# Design review: a nanobody against peptidoglycan-associated lipoprotein

The starting design is a 121-residue nanobody (VHH) that meets its target with all three CDR loops and part of its framework. The target is peptidoglycan-associated lipoprotein from an Acidobacteriota bacterium, possibly a single domain of it. All structures and binding outcomes here are computed predictions, not measurements.

Target sequence: MSLSELNAQAPLSNVFFDYDQAELLGPARATLQQNAEWLQRWSSTRIIVEGHCDERGTNEYNLGLGERRAQAVREYLTSLGIAAGRVTMVSKGEEEPVCTDETESCWTRNRRGNFIITAK

Starting nanobody: QVQLQESGGGVVGPGGSLRLACAFSGRDVIIDNVAWFRQTPGEERDFVAAINYSGTRISYGDFVEGRFTITRDNAKNTVNLQMNFLKPEDTADYYCAARELRRDGPSKTYWGQGTQVTVSS

This is the structural model for those sequences.
Amino acid sequence: MSLSELNAQAPLSNVFFDYDQAELLGPARATLQQNAEWLQRWSSTRIIVEGHCDERGTNEYNLGLGERRAQAVREYLTSLGIAAGRVTMVSKGEEEPVCTDETESCWTRNRRGNFIITAK
Amino acid sequence: QVQLQESGGGVVGPGGSLRLACAFSGRDVIIDNVAWFRQTPGEERDFVAAINYSGTRISYGDFVEGRFTITRDNAKNTVNLQMNFLKPEDTADYYCAARELRRDGPSKTYWGQGTQVTVSS
Repeated sequence: MSLSELNAQAPLSNVFFDYDQAELLGPARATLQQNAEWLQRWSSTRIIVEGHCDERGTNEYNLGLGERRAQAVREYLTSLGIAAGRVTMVSKGEEEPVCTDETESCWTRNRRGNFIITAK
Repeated sequence: QVQLQESGGGVVGPGGSLRLACAFSGRDVIIDNVAWFRQTPGEERDFVAAINYSGTRISYGDFVEGRFTITRDNAKNTVNLQMNFLKPEDTADYYCAARELRRDGPSKTYWGQGTQVTVSS
């Protein structure tokens, strides 16, 4: 299975954040436990964690918020036993949305941590 | 629930072209990644192409060799696969798969019913 095929199947689920926060709440922590189990099973894999924001706020502010979100995800994965060297962090700020409506339904989906597998 | 419908399959001669479409719909549904796979009877499914929401991440299976182009129209909730220079070995059922981003649980992948592509002389 190629790296492109693995990422197309997307075995690692996104986690979501409340407005203007980088705190991992119960649902996000549960998702990260499942993601960590996958990473432990496929222990040679490496990933990027992307921090994303909804559009509200400046680009600069949201780059910082995305960075804090990615950091929170990496720290939690490390606490679950995933080696820190397997996880690279990046912030996308508000610049890679998954929807563009100005609604809470869309904003809540854009406030997320996303996962890219970079090595297998 | 996400509903997926593939279309555009058919019969063409070698060197011909086809354009497949994957239309997806559902109430309050956000689709991040869409991919095309193909399968011939008795074989494992082959990865063809994938595209993310913004079109900034696109990938192709090695056998594509520059012949196919995946595009996405978010206003119409469709993903298209333009297939050029078709070869007999491209004959297969082509399936669309879409990943729904869910706030209340892990992401879920939905599959269409498939559309047949037949390349014969």

Numbering is sequential along each chain and follows no antibody scheme. In CDR1, D28 and D32 form salt bridges with target R109 and R112, respectively, while I30 lies against target V98, C99 and R109. In CDR2, Y53 covers the target loop from P97 to C99, and R57 pairs with target E50. CDR3 sets R99, L101, R103 and S107 along the target stretch from A10 to F16. Framework F47 rests on the target's N-terminal helix.

## 1. N33L

The first variant puts leucine in place of CDR1 residue N33, which only grazes target N7. The substitution is predicted to boost binding greatly, and this variant becomes the current lead.

L33 settles against target A8, and binder S54 and T56 gain contacts with target E96. Alanine's small nonpolar surface probably suits leucine better than a polar amide.

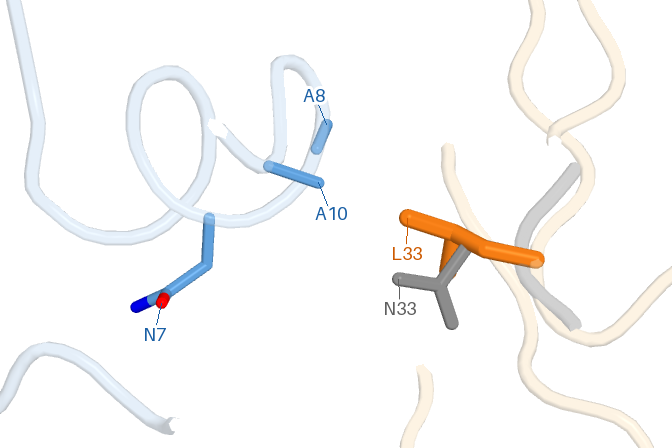
N33L is shown near target N7, A8 and A10, with the old side chain gray, the new one orange and target residues blue. The close-ups each come from a single predicted structure, whose polar contacts are dashed; the description keeps to bonds found in a majority of the models.

## 2. I30V

Binder I30, which touches target V98, C99 and R109, is shortened by one carbon to valine. Predicted binding is essentially unchanged, and the lead keeps isoleucine.

Valine reaches the same residues, and binder L101 adds a backbone hydrogen bond to target R109. The extra carbon appears dispensable.

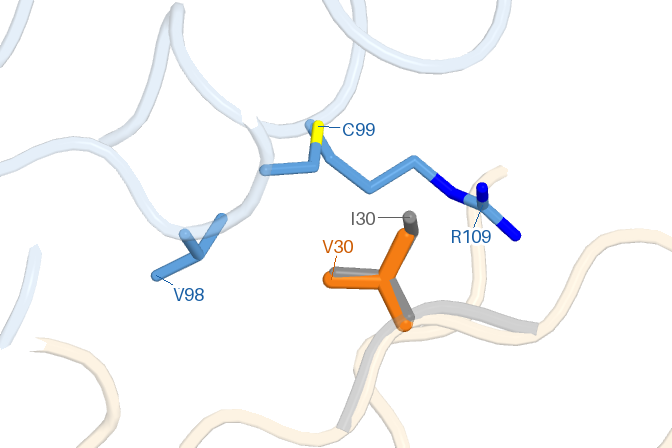
I30V is shown beside target V98, C99 and R109.

## 3. D32N

Asparagine removes the charge of binder D32, which in the current lead rests against target V98. By the model, this variant is far less likely to bind, so D32 stays.

N32 still touches V98. Although some contacts form elsewhere, binder D28 loses its salt bridge and backbone hydrogen bond to target R109. D32 pairs with target R112 in the starting design, so its charge plausibly helps hold CDR1 near these arginines.

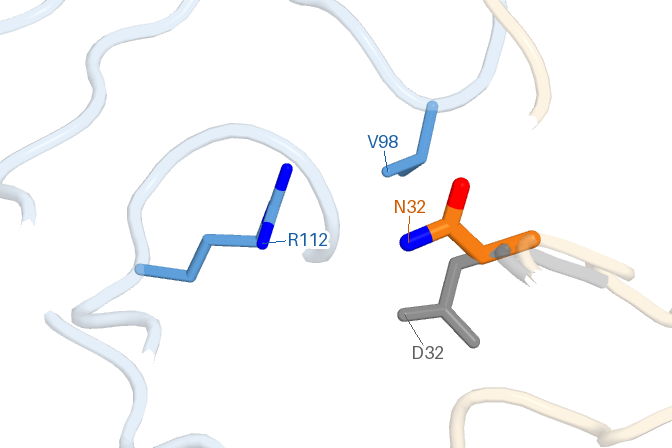
D32N is shown with target V98 and R112.

## 4. I30L

Leucine moves the branch point of binder I30, the side chain lying against target V98, C99 and R109. The change is predicted to diminish binding sharply and is dropped.

L30 has the same partners, but binder D32 leaves target V98, and binder S54 and T56 lose hydrogen bonds to target E96. Since valine is tolerated, the site may need a branch at the beta carbon, which isoleucine and valine share.

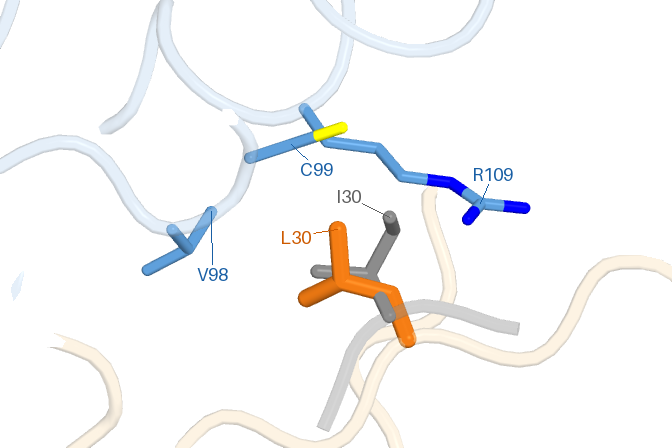
I30L is shown against target V98, C99 and R109.

## 5. L33W

Binder L33, in contact with target A8, becomes the much larger tryptophan. The model makes binding far less likely, and leucine is retained.

W33 finds no stable partner on the target. Binder F47 loses target A8, while binder F37 picks up target E5 and A8. The indole is probably too bulky for leucine's place and shifts how the framework meets the helix.

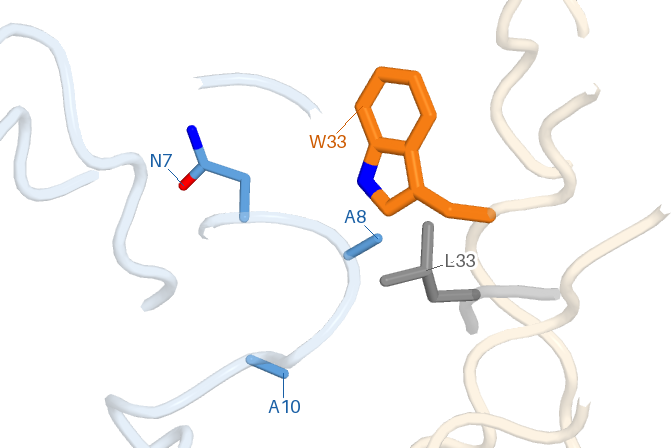
L33W is shown near target N7, A8 and A10.

## 6. A50P

Proline replaces CDR2 residue A50, which makes only glancing contact with target A8. Predicted binding diminishes, leaving the lead as it is.

P50 is just as marginal a contact. Binder S54 and T56 let go of target E96, while binder R57 pairs with it. Proline restricts the backbone and lacks an amide hydrogen, so it may distort CDR2.

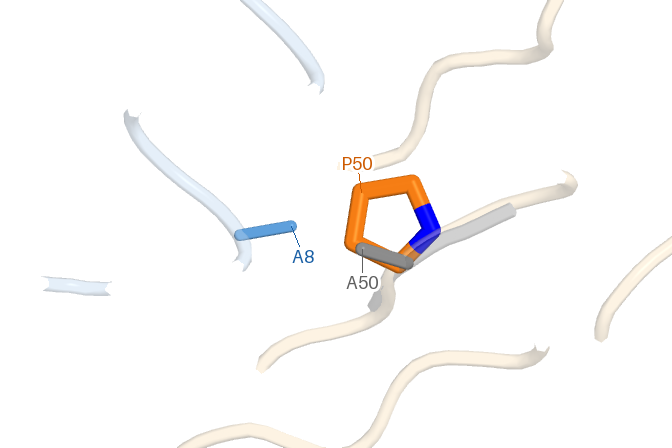
A50P is shown next to target A8.

## 7. T56R and R103P

This variant combines T56R in CDR2 with R103P in CDR3. In the current lead, T56 touches and hydrogen-bonds to target E96. R103 forms a salt bridge with target D18 and a hydrogen bond with target T108, but sits near the positive charge of target R111. Together the substitutions are predicted to boost binding, and both are carried forward.

R56 forms a salt bridge with target E96 and a hydrogen bond to the backbone of target E95. P103 nestles against target F16, T108 and R109. The gain could come from matching an acidic loop, relieving repulsion, or both; neither substitution can be credited alone.

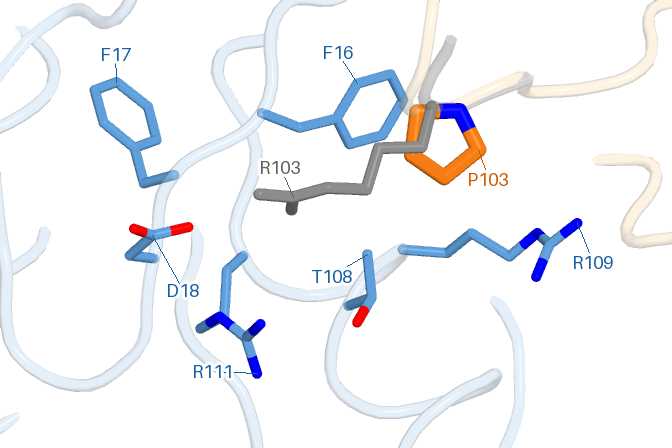
R103P is shown among target F16, F17, D18, T108, R109 and R111.

## 8. L33N

Binder L33, still resting on target A8, reverts to asparagine. The reversion is much less likely to bind, by the model, and is not kept.

N33 merely brushes target N7, and other contacts hold. This mirrors the first variant and supports the inference that the nonpolar contact with A8 matters in itself.

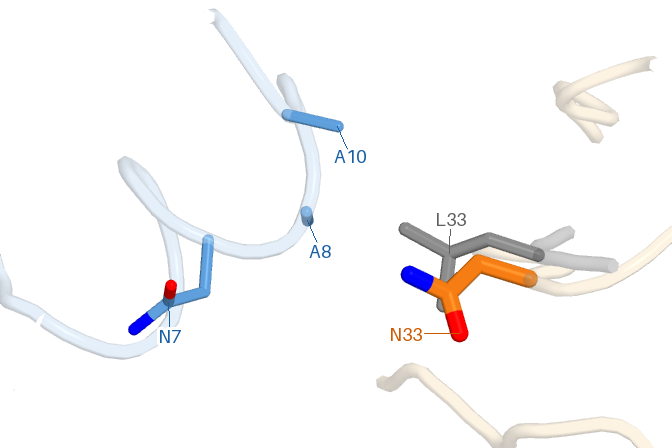
L33N is shown near target N7, A8 and A10.

## 9. L33N and R56S

The same reversion of binder L33, beside target A8, now comes with serine in place of binder R56, which engages target E95 and E96. The pair is predicted to diminish binding, so the lead keeps L33 and R56.

N33 has no lasting target contact, and S56 offers E96 a hydrogen bond instead of a salt bridge. The loss is milder than with L33N alone, which the contacts do not explain. It casts doubt on whether position 56 needs arginine.

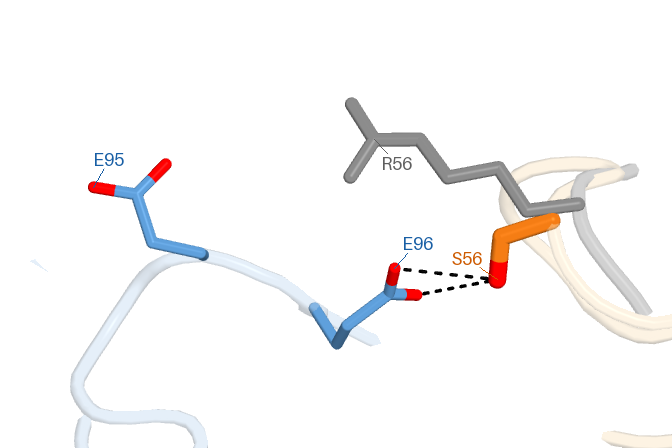
R56S is shown with target E95 and E96.

## 10. P103Y

Tyrosine takes the place of binder P103, which lies against target F16, T108 and R109. Binding becomes less likely in the model, and proline stays.

Y103 keeps F16 and T108 but misses R109. The large ring may fit this spot less comfortably than a compact side chain.

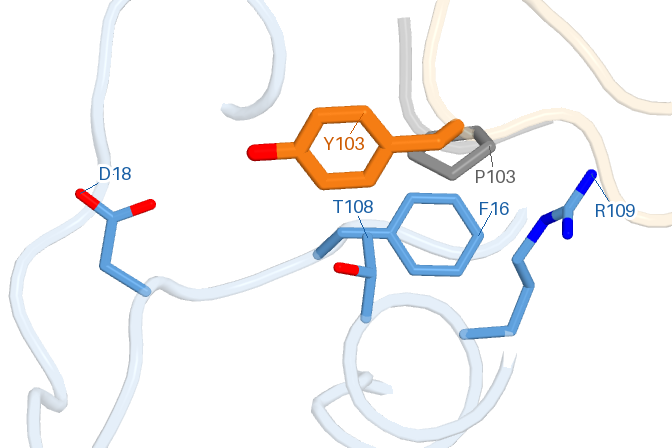
P103Y is shown with target F16, D18, T108 and R109.

## 11. S107D

CDR3 residue S107, which makes a backbone hydrogen bond to target S13, becomes aspartate. This substitution is predicted to boost binding and joins the current lead.

D107 keeps that bond, fits against target S13 and N14, and hydrogen-bonds to both the backbone and side chain of N14. The carboxylate probably reaches donors that the shorter serine cannot.

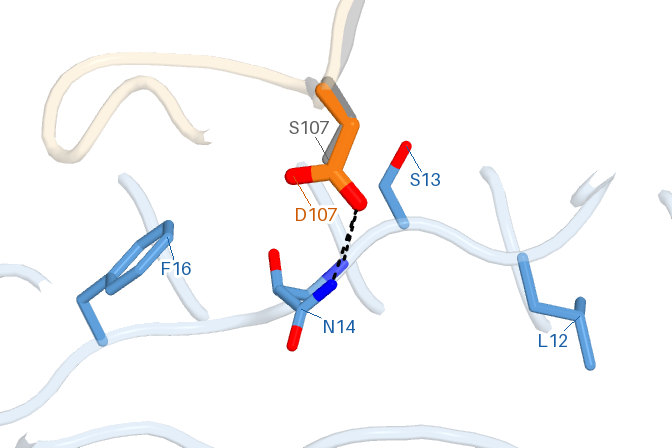
S107D is shown alongside target L12, S13, N14 and F16.

## 12. L101Q

Binder L101 touches target N14, F16 and V98 and makes a backbone hydrogen bond to target R109. With glutamine there, the nanobody is less likely to bind, by the model, and the lead is unchanged.

Q101 contacts target F16, V98 and R109, while binder D32 trades its salt bridge with target R112 for a hydrogen bond to target N14. A polar amide is probably a poor match for phenylalanine and valine.

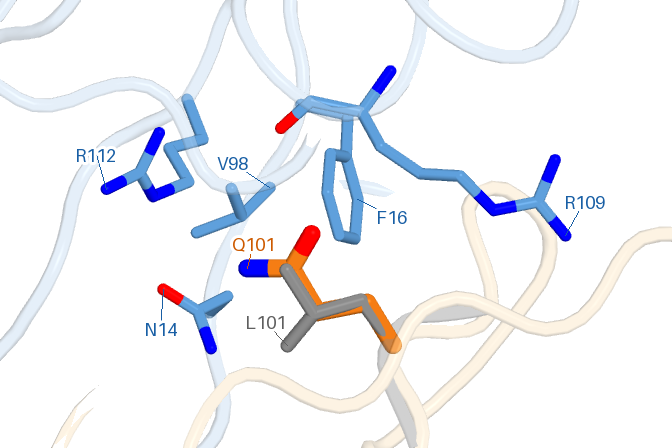
L101Q is shown among target N14, F16, V98, R109 and R112.

## 13. L101V

The same leucine, seated among target N14, F16 and V98, is changed to valine. Predicted binding diminishes steeply, so L101 remains.

V101 touches target F16 and R109 and keeps the backbone bond, but loses N14 and V98. Binder R99 gives up hydrogen bonds to target L12 and N114 for one to the backbone of target A10. Valine seems too short to span the site.

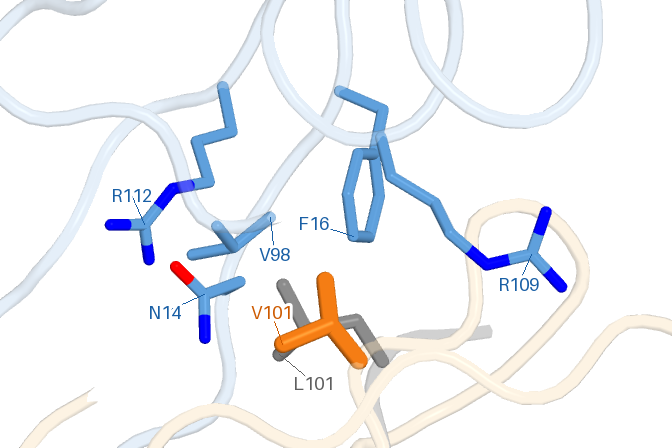
L101V is shown with target N14, F16, V98, R109 and R112.

## 14. P103A

Alanine replaces binder P103, whose ring meets target F16, T108 and R109. The model finds this variant about as likely to bind as the lead, which keeps proline.

A103 touches only F16, so neither the ring nor the other contacts appear essential. Tyrosine's predicted penalty is therefore more plausibly due to bulk than to losing R109.

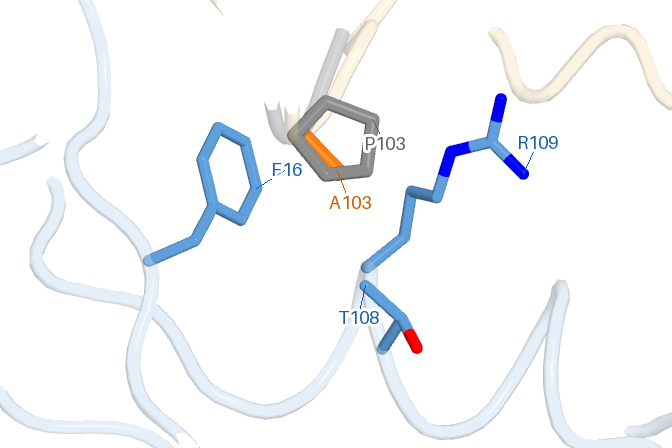
P103A is shown beside target F16, T108 and R109.

## 15. L101F

Phenylalanine puts an aromatic ring where binder L101 contacts target N14, F16, V98 and R109. It is predicted to diminish binding greatly and is not adopted.

F101 touches target N14, F16, V98 and R112 but lacks the backbone bond to R109. Binder D32 loses its salt bridge to R112, and binder R99 changes partners as it does with valine. The ring probably crowds these neighboring polar interactions.

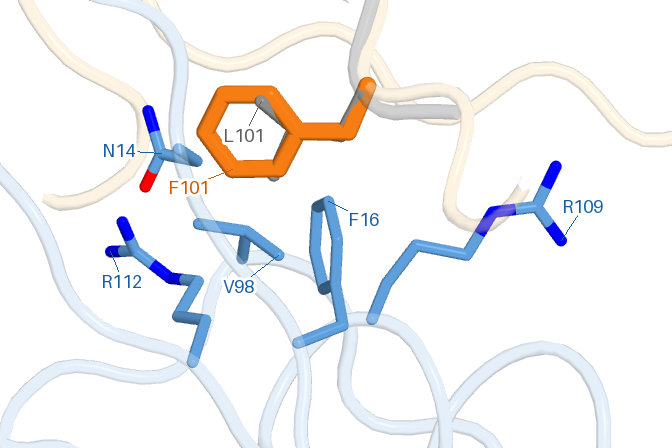
L101F is shown against target N14, F16, V98, R109 and R112.

## The final design

The best design is variant 11, carrying N33L, T56R, R103P and S107D. By the model, it is far more likely to bind than the starting nanobody, and its interface is predicted with confidence.

Final nanobody: QVQLQESGGGVVGPGGSLRLACAFSGRDVIIDLVAWFRQTPGEERDFVAAINYSGRRISYGDFVEGRFTITRDNAKNTVNLQMNFLKPEDTADYYCAARELRPDGPDKTYWGQGTQVTVSS

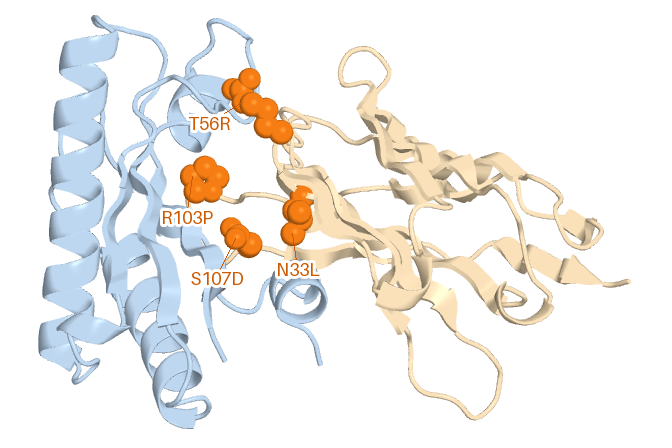
The final complex is shown with the target pale blue, the binder pale orange and the side chains that differ from the start as orange spheres.

## What this target wants from a binder

The predictions favor closely fitted aliphatic side chains at three binder positions. Position 33 prefers leucine against target A8, over asparagine or tryptophan. Position 101 prefers leucine against target F16 and V98, over glutamine, valine or phenylalanine. Position 30 accepts beta-branched isoleucine or valine, but leucine fares poorly there.

Around these, the predictions favor aspartate at binder position 32, near target R112, and at 107, hydrogen-bonded to target N14. Position 103 suits a compact proline or alanine beside target F16. Arginine at 56 complements target E96, though its separate value is unproven. Binder D28, F47, Y53, S54, R57 and R99 also carry the modelled interface, but no variant tests them.

The predictions argue against neutralizing binder position 32, placing proline at 50, or adding aromatic bulk at 33, 101 or 103. A replacement can touch the same target residues and still diminish predicted binding, so the hydrogen bonds and salt bridges around it deserve as much attention as its own contacts.